Target, an efflux RND transporter periplasmic adaptor subunit from Prosthecochloris: MNYHILSLLVLFSLSLASCSSDTQSPRSTVSGDVTALPRDAFSVVELSGPTAAGSGAVTVPEDAVFSYAELQGVQVLAPDSILSIRWVRIGQRLPDGRREVQSGLDAGETVLASPQLSLKDGTIITVKQ

Starting minibinder: ANPRYKYYIYQIRKALKKVKKKKKNGKDLFFPKHIEKYLLKFEERVSKKGKVSEADIELLEKIMKVLEKILKDD

Structure prediction before any mutation:
């Protein structure tokens, strides 16, 4: 009956995240650059529209997709506001000007609505106004 | 579910090591760095969901072809 002590502590482990909050150390906060972008610079990755009778592919604005070499990519904003390039496999063009993404993205991720490749990978992005 | 993607990830990582060697001092490592980040994210997603689509495999194959072209052209 006492072997559940670890399980009960895990239920209280919302405070265990505090052990990993030693990120106050100033080392390895890798991005020194911060850029503010307007709200319309961002787009959310969404499931395809009314054809979603089961599984639509996720979609992005067509303008969000860039090419490098022979690959297609988007700039993804991670939940910690860090910008990075994500390679994708692009599918069909939709009537509303969005493009299906067959691989590389999940619904709910945030991408730049248009590429800003002058922004370094690792830049912290904030929303202007 | 097919473990074929692990073969491609392994081959891509081997190719990335070779590309990094060719792009020594002063060279921009932009492309290899972004491929490595993509592979880490891909493995995380597969770990959570256990699913690999044909589109996923095709993207891995395309990445490998691009790396091979880089290694061939210098």
């Amino acid at each position: 009956m006492n072997y559940h002590i670890l399980s009960l502590l895990v239920l209280f482990s919302l405070s265990l995240a505090s052990c990993s909050s030693d990120t106050q150390s100033p080392r390895s906060t890798v991005s020194g650059d911060v850029t503010a972008l307007p709200r319309d610079a961002f787009s959310v990755v969404e499931l395809s529209g009314p054809t979603a009778a089961g599984s639509g592919a996720v979609t992005v604005p067509e303008d969000a997709v860039f090419s490098y070499a022979e690959l297609q990519g988007v700039q993804v904003l991670a939940p910690d506001s860090i910008l990075s390039i994500r390679w994708v496999r692009i599918g069909q063009r939709l009537p509303d000007g969005r493009r299906e993404v067959q691989s590389g993205l999940d619904a709910g991720e945030t991408v730049l609505a248009s590429p800003q490749l002058s922004l370094k990978d690792g830049t912290i992005i904030t929303v202007k106004q | 579910a097919n473990p074929r993607y692990k073969y491609y990830i392994y081959q891509i990582r081997k190719a990335l090591k070779k590309v990094k060697k060719k792009k020594k001092n002063g060279k921009d490592l932009f492309f290899p760095k972004h491929i490595e980040k993509y592979l880490l994210k891909f493995e995380e997603r597969v770990s959570k969901k256990g699913k690999v689509s044909e589109a996923d495999i095709e993207l891995l194959e395309k990445i490998m072809k691009v790396l091979e072209k880089i290694l061939k052209d210098d």

All structures and binding changes here are computed predictions, not laboratory observations.

## Round 1

In the starting binder, the first reference, I35 (helix 2) rests on the target's W87. K62 (helix 3) lies against target E70 and L71 and hydrogen-bonds to the E70 backbone. How does I35E+K62E change predicted affinity?

Result: It probably raises it, and the variant becomes the reference. E35 still rests on W87, while E62 only grazes target L71 and R89. The binder's F30, Y38 and L59 make new contacts with W87, which may explain the gain, though neither mutation can be credited alone.

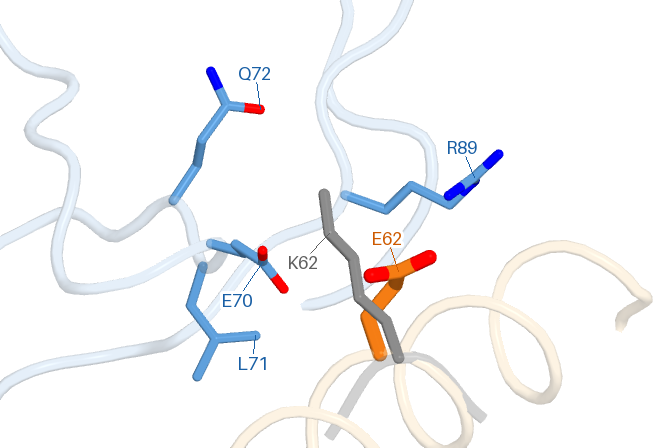
K62E near target E70, L71 and R89, with the old side chain gray, the new one orange and target residues blue. Only one of the repeated predictions is pictured each time, with dashes for its possible hydrogen bonds; the description keeps to bonds found in a majority of the models.

## Round 2

On helix 3, E62 grazes the target's L71 and R89, and V66 sits against target A69, E70 and L71. Should I expect E62Y+V66W to leave binding intact, or change it?

Result: The prediction leaves it intact, and the reference stands. Y62 leans on R89, and W66 meets target Y68 and L71. The large rings seem to fit, but only to exchange one set of contacts for another.

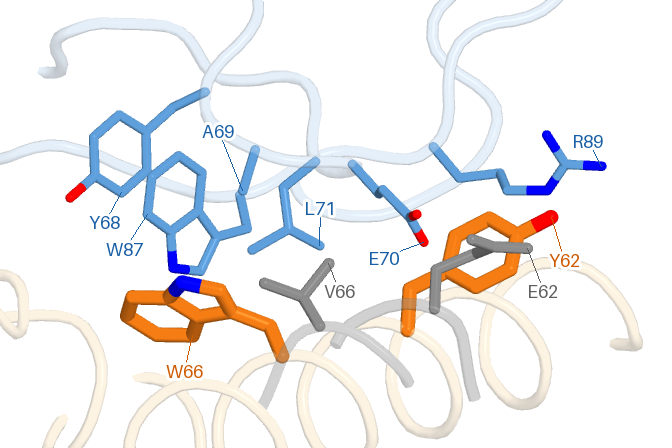
E62Y+V66W near target Y68, E70, L71 and R89.

## Round 3

H34 (helix 2) touches the target's D121, and V66 touches target A69, E70 and L71. Claim: H34N+V66A and the reference are predicted to bind about equally. True or false?

Result: True, so the reference is kept. N34 has no stable contact and A66 retains only L71. New contacts may compensate, including a salt bridge from binder K37 to target D80. Position 66 appears tolerant of both small and large side chains.

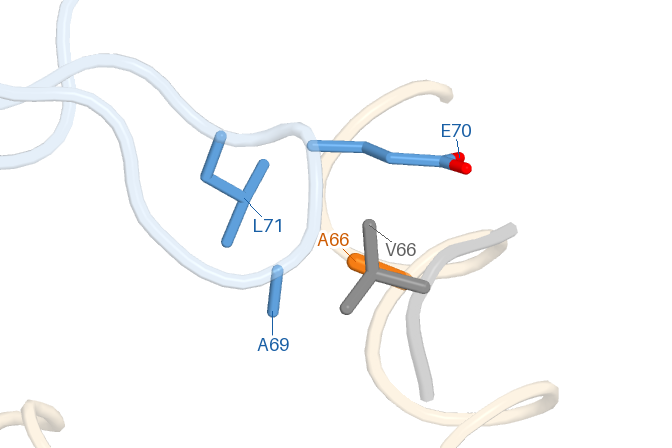
V66A beside target A69, E70 and L71.

## Round 4

R45 (helix 2) touches the target's G104 and D106, hydrogen-bonds to the G104 backbone and sits near the like charge of target R86. L59 (helix 3) nestles among target W87, V88, R89 and S103. Is R45K+L59Q expected to increase affinity?

Result: No; a large decrease is expected, and the pair is dropped. The model cannot place the binder reliably, so there are no new contacts to read. Making a well-packed leucine polar while altering the arginine may cost too much, but the two effects cannot be separated.

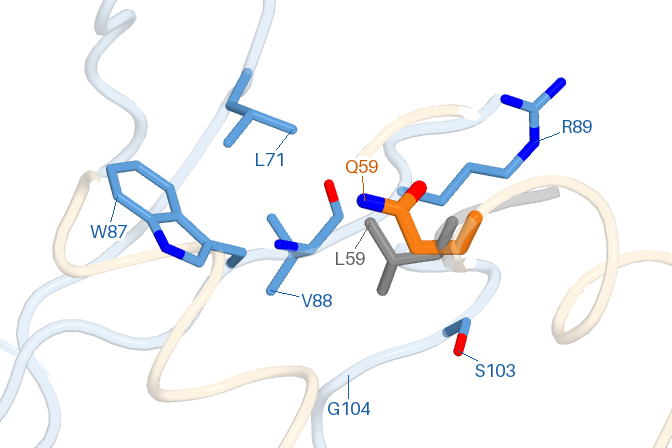
L59Q, laid onto the earlier pose, near target W87, V88, R89 and S103.

## Round 5

K41, on helix 2, has no lasting contact with the target in this reference. How does K41Y change predicted affinity?

Result: It probably leaves it unchanged, and K41 stays. Y41 lies against target R86, G104 and D106, hydrogen-bonding to D106 and the backbone of target L105. Binder R45 meanwhile loses its hold on G104, so the gain and loss may cancel.

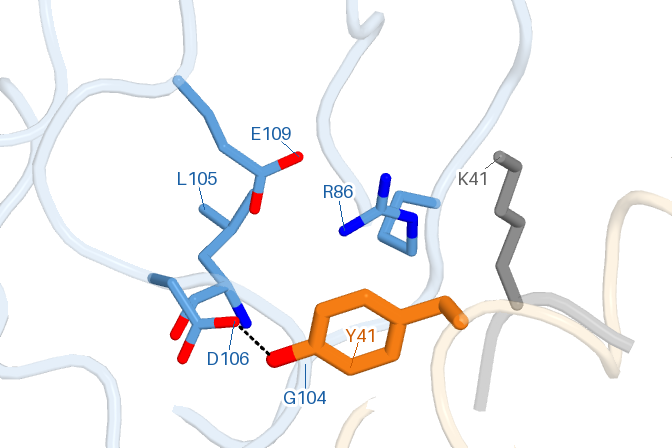
K41Y near target R86, G104, L105 and D106.

## Round 6

F31 (helix 2) only brushes the target's I85 and W87, and A55 (helix 3) touches target Q102. Should I expect F31I+A55Y to leave binding intact, or change it?

Result: Expect a change for the better; this is the new reference. I31 settles on W87, and Y55 reaches target R89 as well as Q102. Binder E62 gains a salt bridge to R89, and binder K37 one to target D80. Closer packing and paired charges plausibly contribute, though neither mutation is tested alone.

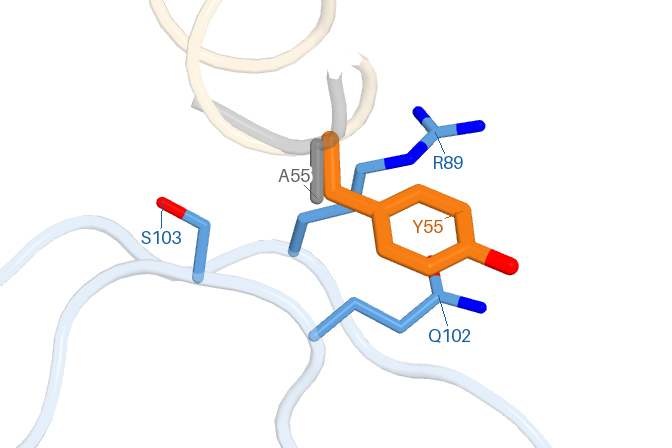
A55Y near target R89, Q102 and S103.

## Round 7

F30 (helix 2) covers the target's F66, Y68, I85 and L117, and its backbone hydrogen-bonds to target W87. Claim: F30W and the reference are predicted to bind about equally. True or false?

Result: True, and F30 remains. W30 keeps the same partners and the same hydrogen bond. This hydrophobic patch apparently accepts either aromatic ring, with no reward for extra size.

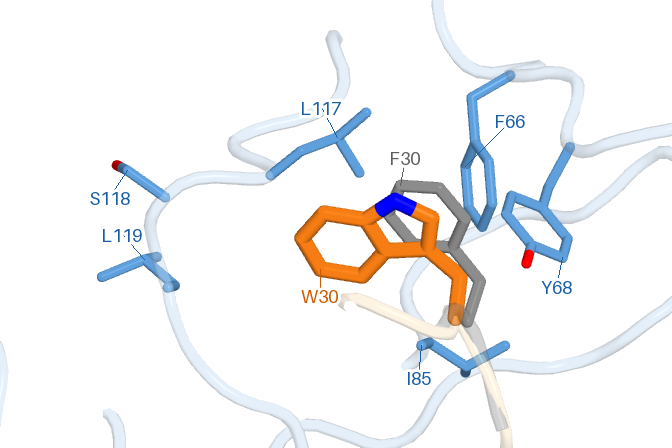
F30W against target F66, Y68, I85 and L117.

## Round 8

I31 rests on the target's W87, and Y55 on target R89 and Q102. Is I31Y+Y55H expected to increase affinity?

Result: No; a steep decrease is expected, and the reference holds. No trustworthy bound arrangement emerges, so contacts cannot explain the drop. Bulk at 31 is not a sufficient explanation, since earlier references carry phenylalanine there. The tyrosine hydroxyl, the histidine or their combination could be responsible.

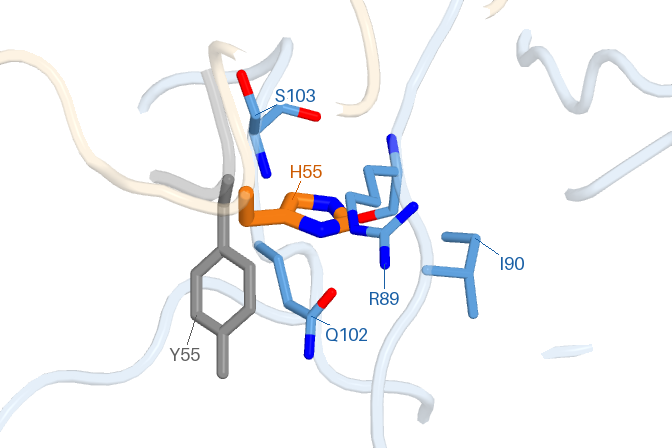
Y55H, laid onto the earlier pose, near target R89, Q102 and S103.

## Round 9

E35 now makes no stable contact with the target, while Y55 leans on target R89 and Q102. How does E35T+Y55G change predicted affinity?

Result: It probably raises it, and both mutations are carried forward. The binder shifts: T35 hydrogen-bonds to target W87, and G55 scarcely reaches the target. Binder I31 moves from W87 to target Y68, which also gains a hydrogen bond from binder D28. Removing the ring may allow a better seating, or the small polar threonine may drive it.

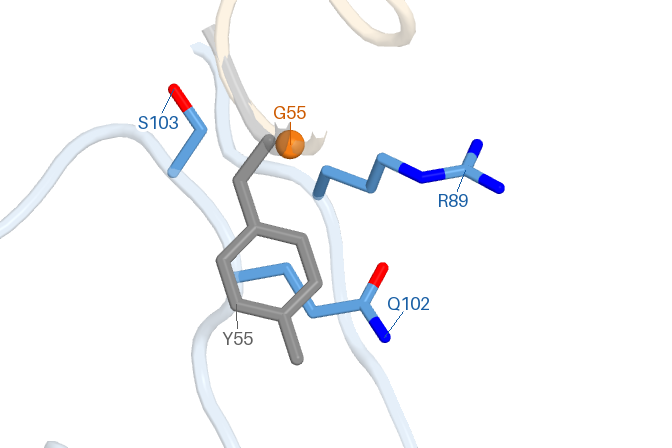
Y55G near target R89, Q102 and S103, with the old binder laid onto the new pose.

## Round 10

On helix 2, H34 contacts the target's I85, W87 and D121, and Y38 lies on W87. Should I expect H34L+Y38N to leave binding intact, or change it?

Result: Expect it to stay intact; the reference is unchanged. L34 keeps the histidine's partners. N38 touches target R86 and W87 and hydrogen-bonds to the backbone of I85 and W87. An amide suits exposed strand backbone, which may make up for the lost ring here.

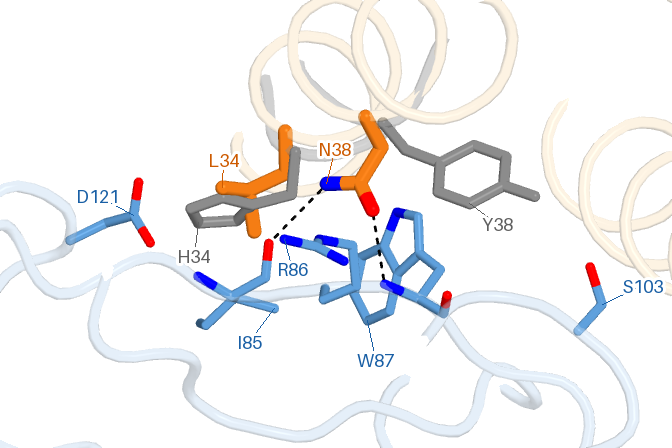
H34L+Y38N near target I85, R86, W87 and D121.

## Round 11

D28, in a binder loop, touches the target's L6 and hydrogen-bonds to target Y68. R45 touches target G104. Claim: D28V+R45S and the reference are predicted to bind about equally. True or false?

Result: True, and neither is adopted. V28 and S45 both lose steady contact with the target, which suggests that the original contacts contribute little in this pose.

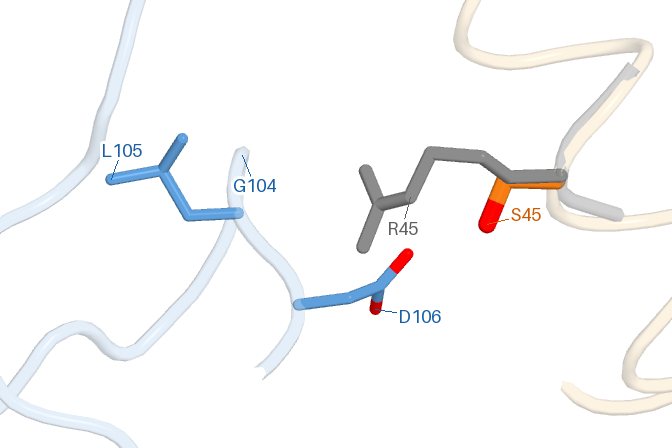
R45S near target G104, L105 and D106.

## Round 12

S53, in the loop before helix 3, grazes the target's Q102. L59 sits among target W87, V88, R89 and S103. Is S53T+L59Q expected to increase affinity?

Result: No; no change is expected, and the reference stays. T53 still only grazes Q102. Q59 leaves W87 but keeps R89 and S103 and hydrogen-bonds to the V88 backbone, perhaps offsetting the lost packing. The drop in round 4 therefore seems to depend on the partner mutation or the earlier reference.

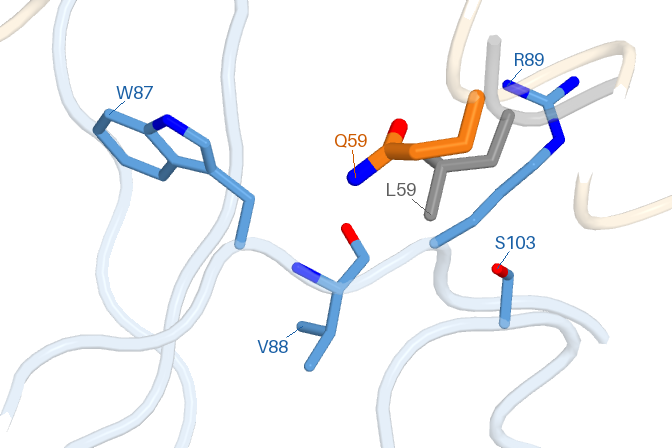
L59Q near target W87, V88, R89 and S103.

## Round 13

K41 now lies against the target's R86, positive charge beside positive charge. D56 (helix 3) hydrogen-bonds to target S103. How does K41L+D56S change predicted affinity?

Result: It probably leaves it unchanged, so neither is kept. L41 touches R86 without the like charge, and S56 preserves the bond to S103. Removing the repulsion seems to offer little, and position 56 may not need a charge.

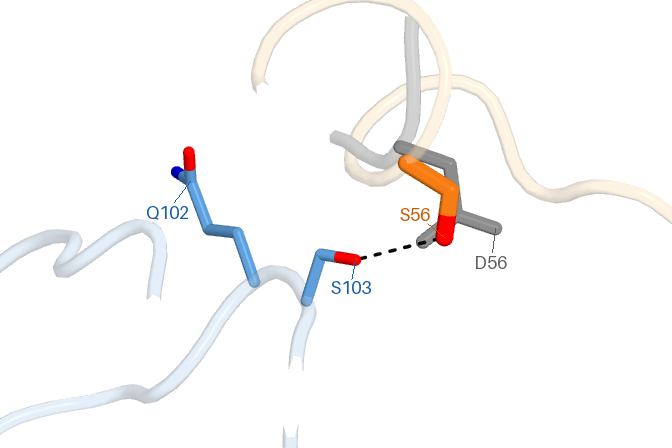
D56S beside target Q102 and S103.

## Round 14

D28 touches the target's L6 and hydrogen-bonds to target Y68, and D56 hydrogen-bonds to target S103. Should I expect D28Q+D56E to leave binding intact, or change it?

Result: Expect a change for the worse; the pair is discarded. Q28 loses its contacts, and E56 only brushes target Q102 and S103. Since losing the D28 contacts is tolerated in round 11, D56E is the likelier cause. Glutamate may be too long for the bond that aspartate and serine make.

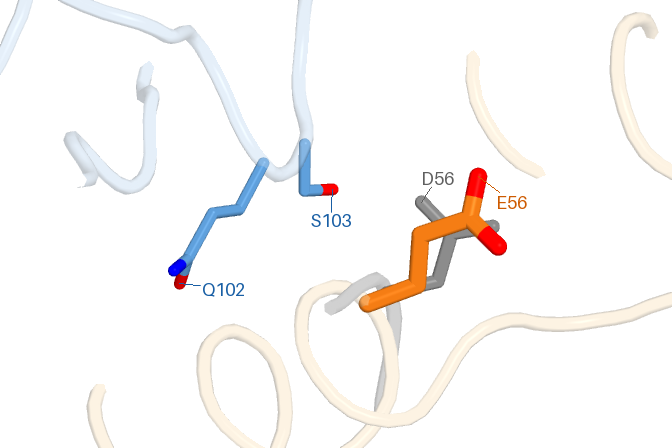
D56E beside target Q102 and S103.

## Round 15

K41 still rests against the like-charged R86 of the target. Claim: K41Y and the current reference are predicted to bind about equally. True or false?

Result: False; the variant is predicted to bind better and becomes the reference. Y41 lies on R86 and target G104 and hydrogen-bonds to the G104 backbone. Leucine gives no gain in round 13, so the ring and hydroxyl probably matter beyond removing a charge. Unlike in round 5, binder R45 gives up no contact, which may explain the different outcome.

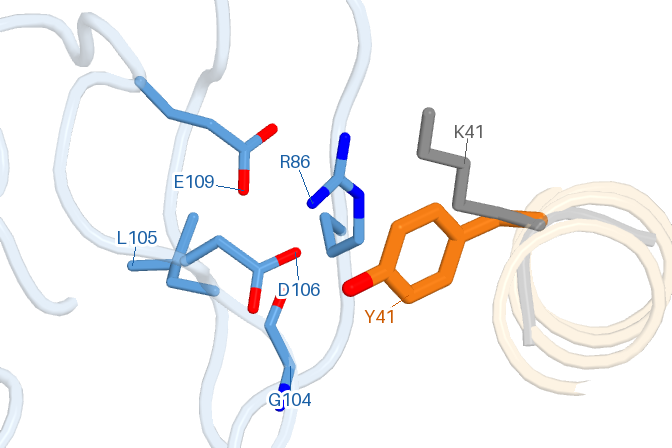
K41Y near target R86, G104, L105 and D106.

## Round 16

K24 (helix 1) and K27 (the following loop) have no steady contact with the target. Is K24E+K27R expected to increase affinity?

Result: No; no change is expected, and the reference remains. E24 and R27 also stay clear of the target, which is probably why even a charge reversal goes unnoticed.

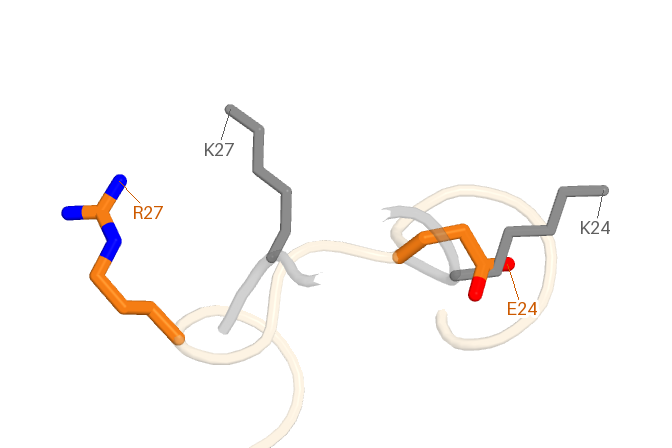
K24E+K27R, with the old binder laid onto the new pose and no target residue near enough to draw.

## Round 17

K21 (helix 1) and D74 (the binder's C-terminus) both lie off the interface. How does K21E+D74Q change predicted affinity?

Result: It probably leaves it unchanged, and neither is retained. The new side chains do not engage the target either. Binder I31 picks up a contact with target W87, to no evident benefit.

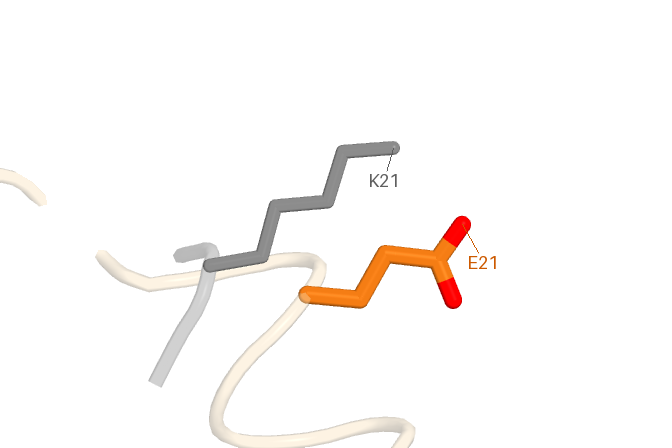
K21E, with no target residue near enough to draw.

## Round 18

K27 makes no stable target contact, and Y38 lies on the target's R86 and W87. Should I expect K27R+Y38N to leave binding intact, or change it?

Result: Expect a change for the worse, so the reference stands. R27 stays away from the target, while N38 keeps both partners and hydrogen-bonds to the W87 backbone. Binder Y41 swaps its bond to target G104 for one to target D106. K27R seems harmless in round 16, which points toward Y38N. Its tolerance in round 10 may depend on having L34 or K41 nearby.

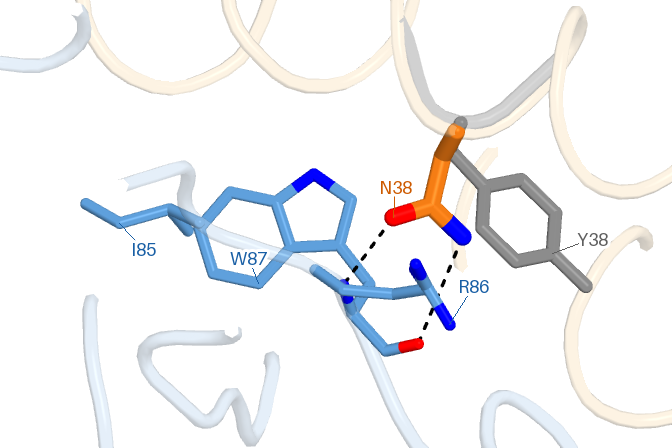
Y38N near target I85, R86 and W87, with the old binder laid onto the new pose.

## What does this target want from a binder?

The best design is the round 15 variant, F31I+I35T+K41Y+A55G+K62E relative to the start: ANPRYKYYIYQIRKALKKVKKKKKNGKDLFIPKHTEKYLLYFEERVSKKGKVSEGDIELLEEIMKVLEKILKDD

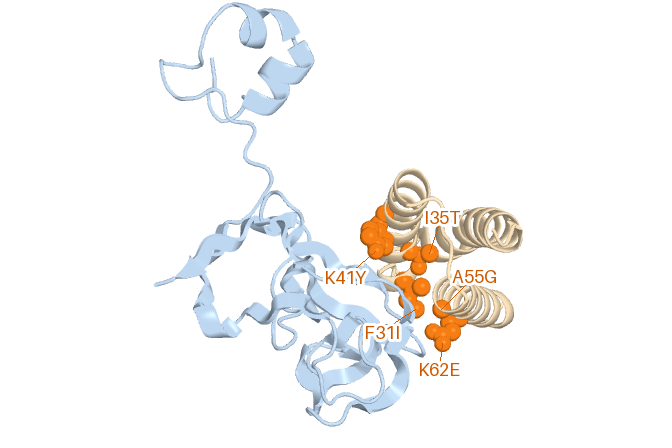
The final complex, with the target pale blue, the binder pale orange and side chains that differ from the start as orange spheres.

This design is predicted to bind far better than the start, with a confidently modelled interface on helices 2 and 3.

The predictions favor surrounding the target's W87 with binder F30, H34, Y38, L59 and I63, plus a small hydrogen-bonding threonine at 35. They favor an aromatic at 30 for the patch around target F66, Y68 and I85, and tyrosine at 41 to span target R86 and G104. Isoleucine at 31 and glycine at 55 belong to the favored pose, though neither is tested alone.

A short polar side chain at 56 suits target S103. Complementary charges complete the model: binder E58 and E62 pair with target R89, and binder K37, K49 and K69 with target D121, D106 and E70, respectively.

The predictions disfavor R45K+L59Q, I31Y+Y55H, D28Q+D56E and K27R+Y38N in the designs where they are tried. They show no gain from extra bulk at 30 or 66, or from changing charges away from the interface. As K41Y and L59Q suggest, a mutation's predicted effect can depend on the design around it.